# Mutating a minibinder against a Gcp-like domain-containing protein

The target is a Gcp-like domain-containing protein from Campylobacterota, possibly a single domain of it.

Target sequence: MQNPSHSCQLLVISIATPLLVGIYRNGVLVETISSEKKTSEILLPIIMDALEQYPVESIIYTRSPGSYMAIKLTYIMLKTIEIVRDIPCYGCSGFTLNDGQPIKAIGNLYFIKEKETIITKKYEQPPLTTFRLPQRIHDLELDEESTPEYLLPAV

Starting binder sequence: MKFRDELEELLFEVLFKLIAEILKIMLNKDPNPKERQKKIKAVSRPILRVFFEDEGEDEELEEEIEEALLERFERNRRRR

In silico complex, binder last:
Amino acid sequence: MQNPSHSCQLLVISIATPLLVGIYRNGVLVETISSEKKTSEILLPIIMDALEQYPVESIIYTRSPGSYMAIKLTYIMLKTIEIVRDIPCYGCSGFTLNDGQPIKAIGNLYFIKEKETIITKKYEQPPLTTFRLPQRIHDLELDEESTPEYLLPAV
Amino acid sequence: MKFRDELEELLFEVLFKLIAEILKIMLNKDPNPKERQKKIKAVSRPILRVFFEDEGEDEELEEEIEEALLERFERNRRRR
Repeated sequence: MQNPSHSCQLLVISIATPLLVGIYRNGVLVETISSEKKTSEILLPIIMDALEQYPVESIIYTRSPGSYMAIKLTYIMLKTIEIVRDIPCYGCSGFTLNDGQPIKAIGNLYFIKEKETIITKKYEQPPLTTFRLPQRIHDLELDEESTPEYLLPAV
Repeated sequence: MKFRDELEELLFEVLFKLIAEILKIMLNKDPNPKERQKKIKAVSRPILRVFFEDEGEDEELEEEIEEALLERFERNRRRR
């Protein structure tokens, strides 16, 4: 039955370790995939396997903030899939997925969300930061843009 | 093809291989060679945007990326 009860979405959180991928059916989380491996090594197999098992109609990823490499890898992968399979990709903020906790930038430097701005701050020891897949995908606020948002300037 | 620094060049190499792998996996079962080429061409524009941001549209660079992806894909098929 191809009605709304079988519509599936993926959520990809690739800006932290472990990599988290959630599979949603009719907006409700039905499978969680977690990996300590690098995004470049494991994300594509995870997504392709999900596409074979579920009628995925859209994919959401964390477009900001985070590792330049992780965000670009994820976006290009999802955009290529969008072009080939007509599965749209959307972006969201990582801060909506870790309760507004710090997000690693590079080394001991972290992104901090303060009200309406994002700043960077150094930490003497790693701060608590835990990402979770929401139980309901529709509670997640999507950004207007799906393209990567890079918050550190290129040098 | 010219890159701003060594990091950008390394990232391009990684992403190019990843894109080529995706195209191979997803298009290998597509029987229509014209549709495969159309999709491969369509992928080159996002690559340009990601790596060369404010470069605007660079038709020669886009064609270079497209040709590289087509050559890699077709080398394994030999079906022209």

All structures and binding outcomes here are predictions, with no experimental measurement behind them.

## L18Q and L27A

The first candidate carries L18Q and L27A, and its predicted binding is greatly diminished. In the starting design, these two leucines of the binder's first helix rest against the target, L18 on L44 and M77, and L27 on V84. The candidate cannot be placed with confidence. A polar glutamine and a short alanine probably cover these hydrophobic residues poorly, although their effects cannot be separated.

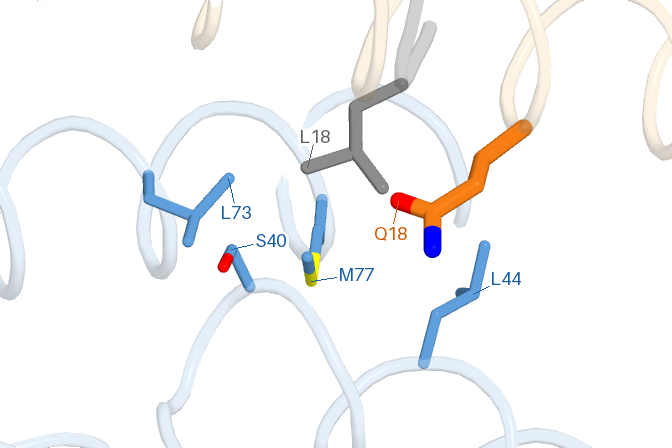
Binder mutation L18Q beside target S40, L44, L73 and M77, with the old side chain gray, the new one orange and target residues blue. Dashes in these pictures mark polar contacts in a single prediction; a bond that most other predictions lack is treated as absent in the text.

## L15S and I19L

For L15S with I19L, the predicted verdict is a large loss. In the first helix, L15 lies against target L73 and I19 against target I76; after mutation, no reliable binding arrangement emerges. Serine, being small and polar, is the likelier cause, but leucine's different branching could also matter.

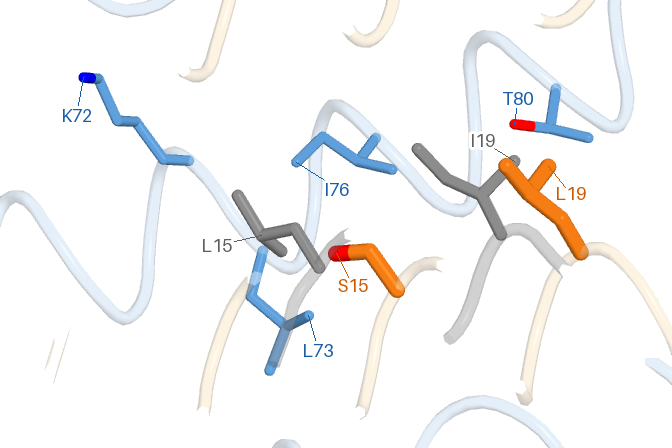
L15S and I19L with target K72, L73, I76 and T80.

## L15I and I19V

After L15I and I19V, the predicted affinity is much higher. Where leucine met only target L73, I15 reaches K72, L73 and I76, while the shorter V19 merely grazes target I76 and T80. Elsewhere, binder E8 forms a salt bridge with target K72, binder I22 gains target I81, and binder K39 gains target I83. The pair may let the helix settle more closely, though neither mutation can be credited alone. Both are carried forward in the running best.

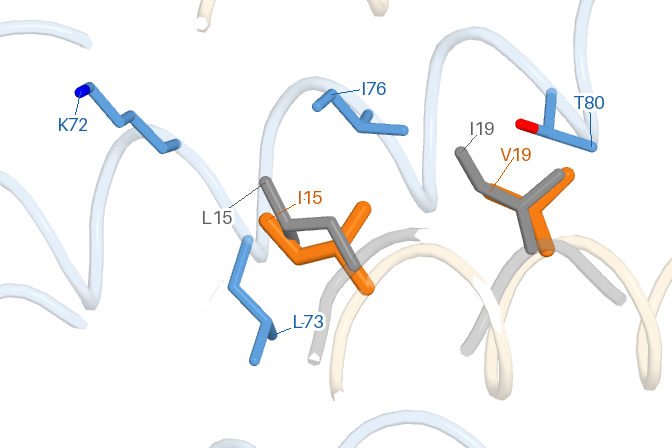
L15I and I19V with target K72, L73, I76 and T80.

## M26A and V43E

M26A and V43E together are predicted to destabilize the complex severely. M26, late in the first helix, spans target M48, I81, V84 and R85, while V43 in the second helix contacts target T80 and I83. The candidate has no dependable modelled position. Alanine would leave a broad patch uncovered, and glutamate would press a charge against a largely nonpolar surface.

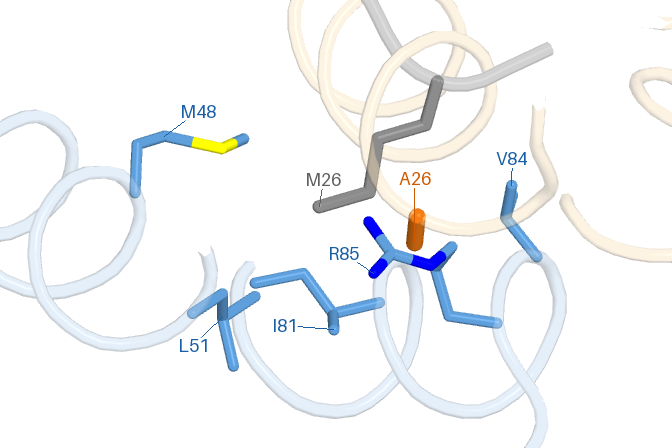
M26A, laid onto the earlier design's pose, with target M48, L51, I81, V84 and R85.

## E8V and A42V

Here E8V and A42V are examined, and modelled binding is sharply reduced. Binder E8, early in the first helix, pairs with target K72, and A42 in the second helix sits against target I83. No convincing complex is obtained. Valine cannot form the salt bridge at position 8, and it may crowd the target at position 42.

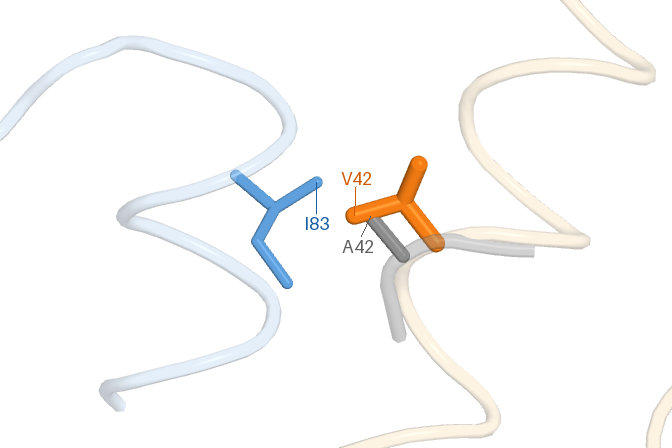
A42V with target I83.

## E21R and L27F

The computed verdict on E21R with L27F is a heavy loss. Both first-helix positions keep their target partners, L44 for position 21 and V84 for position 27. However, binder I22 loses target M48 and I81, and binder F51 loses target I76. The larger side chains may shift the helices, at a cost that a new hydrogen bond from the binder's V50 backbone to target K72 does not offset.

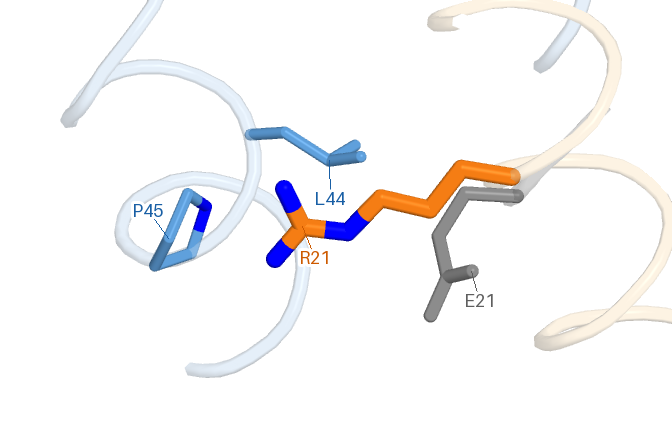
E21R with target L44 and P45.

## K38R and K39I

With K38R and K39I in the second helix, the expected affinity is much lower. Position 38 has no persistent target contact before or after. Binder K39 lies along target I83 and V84 and hydrogen-bonds to the V84 backbone, whereas isoleucine retains only the packing against V84. The distant bridge from binder E8 to target K72 also disappears. Lysine's long chain and polar tip seem better suited to this site.

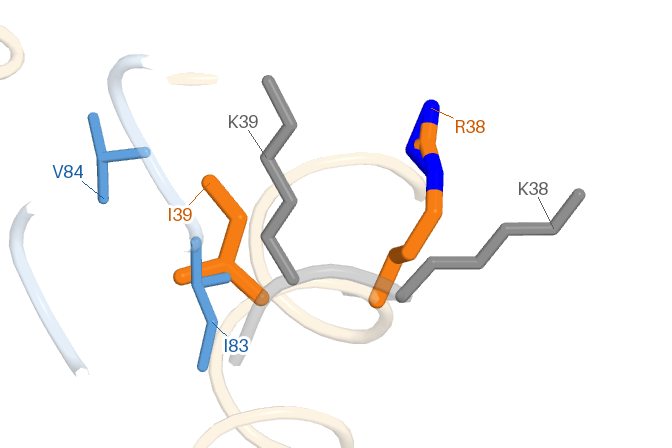
K38R and K39I with target I83 and V84.

## A42F and I47V

The modelled outcome of A42F and I47V is a strongly destabilized complex. In the second helix, F42 still meets target I83, but shortening I47 leaves only a glancing contact with target I76. Binder I15 and L18 both lose target L73, and the binder's E8 salt bridge breaks. Added bulk at one position and reduced bulk at the other may tilt the binder.

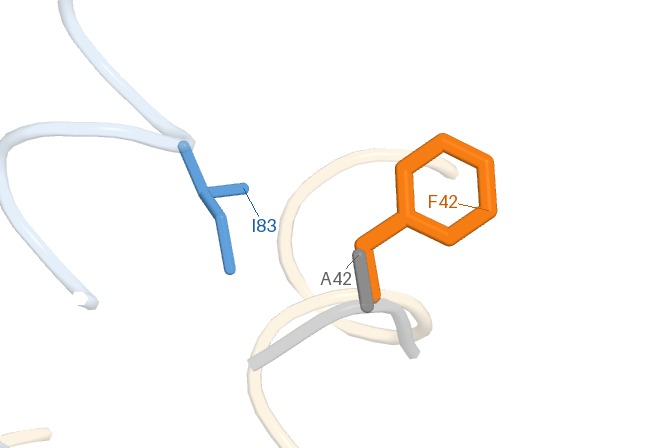
A42F with target I83.

## L11P and L23E

This candidate combines L11P and L23E, and predicted binding is far weaker. In the first helix, L11 contacts target M69 and K72, while L23 lightly brushes target T80 and V84. The candidate's placement is unresolved. Proline lacks the backbone amide hydrogen needed within a helix, and glutamate brings charge near a hydrophobic surface; either could be responsible.

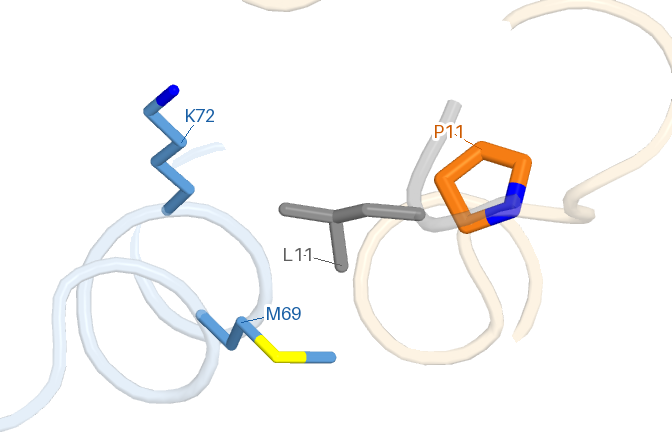
L11P, laid onto the earlier design's pose, with target M69 and K72.

## L7I and E8N

For L7I with E8N, the prediction is a loss. Binder L7 rests on target M69 and E8 pairs with target K72, but neither replacement holds a lasting contact. Binder R49 and F51 also leave target T147 and I76, respectively, although the binder's V50 backbone gains a hydrogen bond to target K72. Losing both packing and charge probably loosens the start of the first helix.

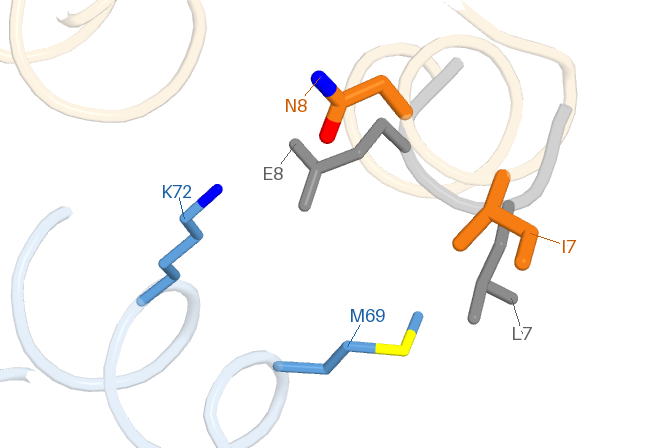
L7I and E8N with target M69 and K72.

## K39M and V50L

After K39M and V50L, the computed affinity is far lower. In the second helix, M39 keeps its packing on target V84 but gives up I83 and the backbone hydrogen bond. L50 retains valine's target partners, K72, Y75 and I76, and adds P148. Meanwhile, binder E8, E21 and I22 lose target K72, L44 and M48, respectively. Leucine's extra reach may come at the expense of the first helix's fit.

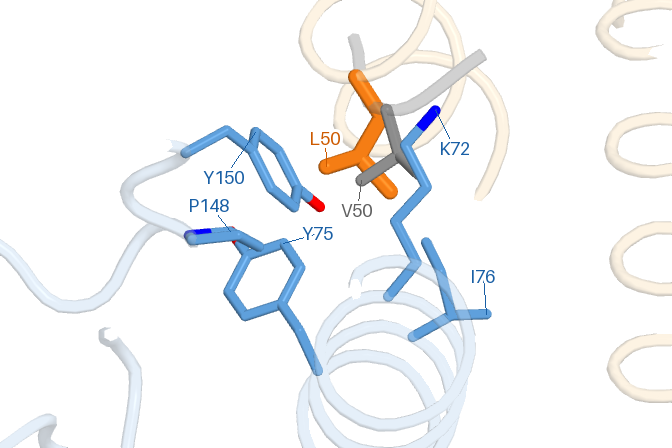
V50L with target K72, Y75, I76, P148 and Y150.

## V43A and R49T

V43A and R49T leave the predicted stability of the complex about unchanged. In the second helix, A43 only skims target T80 and I83, which valine covered, and position 49 exchanges target T147 for Y75. Binder L23 closes onto target T80, while binder I15 loses target K72 and L73 and the binder's E8 salt bridge vanishes. These contacts do not readily explain the neutral result. The running best is retained.

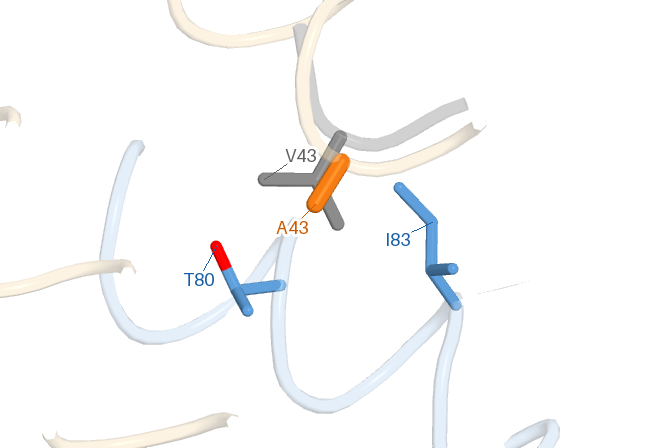
V43A with target T80 and I83.

## I15F and E53I

Here I15F is paired with E53I, and predicted binding is greatly reduced. Phenylalanine keeps target K72 and L73 but trades I76 for M69. Binder position 53, in a loop, stays clear of the target. Binder E8 and L11 both lose target K72, and binder E21 loses target L44, suggesting that the ring displaces the first helix.

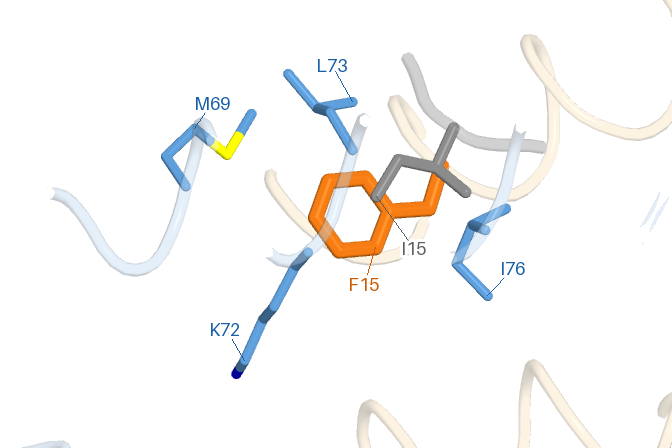
I15F with target M69, K72, L73 and I76.

## I22Y and K39L

The predicted verdict on I22Y with K39L is a large loss. Binder I22 nestles among target L44, M48, M77, T80 and I81, and the candidate yields no trustworthy complex. Tyrosine is probably too large and polar for this enclosed site. Leucine also removes the polar tip with which binder K39 reaches the target's V84 backbone.

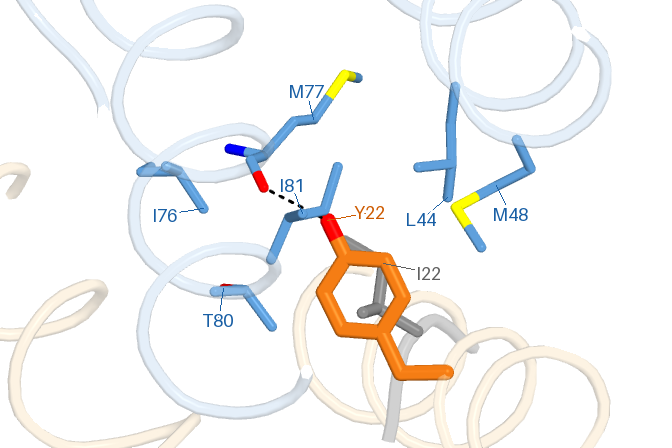
I22Y with target L44, M48, I76, M77, T80 and I81.

## M26W and E35P

After M26W and E35P, the predicted affinity is higher. Tryptophan preserves methionine's contacts with target M48, I81, V84 and R85 and extends to L51. Position 35, in the binder's second helix, makes no regular contact in either form. Binder I22 loses target M48, and binder K39 loses its hydrogen bond, which therefore appears dispensable here. The broad indole ring plausibly explains the gain, although proline may contribute indirectly. Both mutations enter the running best.

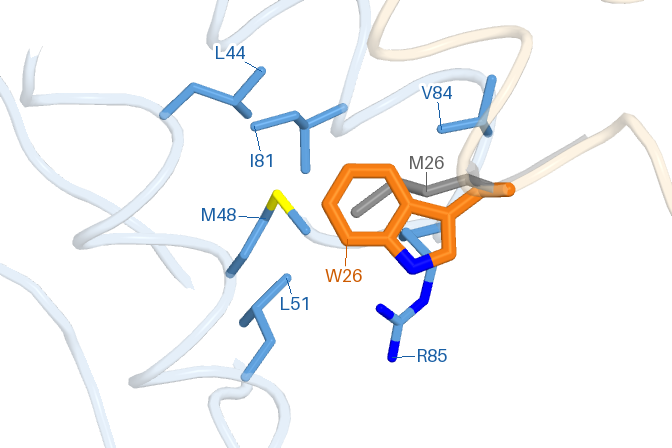
M26W with target L44, M48, L51, I81, V84 and R85.

## E8D and E57D

The computed outcome of E8D and E57D is an essentially unchanged complex. Binder D8 maintains the salt bridge with target K72, so the shorter acid apparently suffices. Binder loop position 57 remains without a stable target contact. Neither mutation is carried forward.

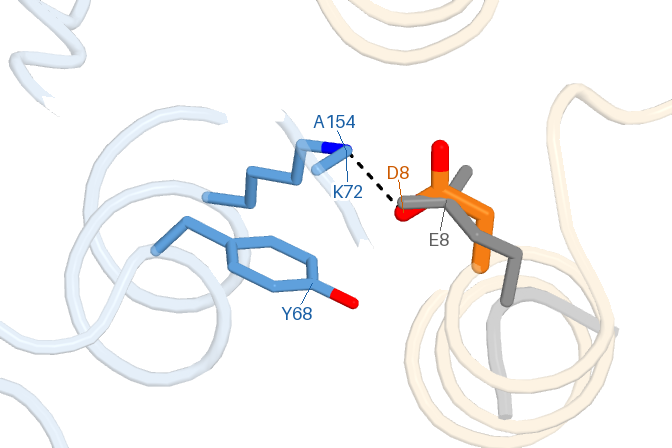
E8D with target Y68, K72 and A154.

## The final design and the target's preferences

The best design overall carries L15I, I19V, M26W and E35P. It has a confidently modelled interface and is predicted to bind much better than the starting design.

Final binder sequence: MKFRDELEELLFEVIFKLVAEILKIWLNKDPNPKPRQKKIKAVSRPILRVFFEDEGEDEELEEEIEEALLERFERNRRRR

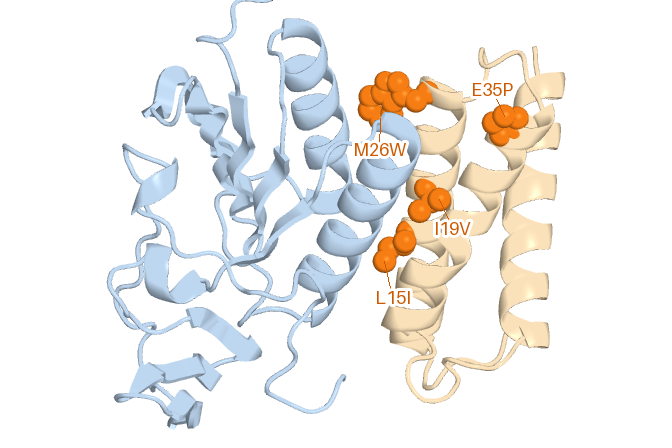
The final complex, with the target pale blue, the binder pale orange and side chains differing from the start as orange spheres.

Because mutations come in pairs, preferences at single positions remain inferences. The predictions favor a mostly hydrophobic face spread over two binder helices. On the first, L11, I15, L18 and I22 supply aliphatic packing along the target from M69 to I81, with I22 also reaching target L44. Isoleucine at 15 works well alongside valine at 19. Position 26 welcomes a large aromatic side chain against target M48, L51, I81, V84 and R85, with leucine at 27 beside it. An acid at position 8 complements target K72, although one candidate loses that bridge without evident cost.

On the second helix, the predictions favor lysine at 39 and small nonpolar residues at 42 and 43 against target I83, with I47 and V50 covering target I76. They disfavor polar or charged replacements in the hydrophobic face, proline at 11, alanine at 26, purely hydrophobic residues at 39, and added bulk at 15, 22, 27, 42 or 50.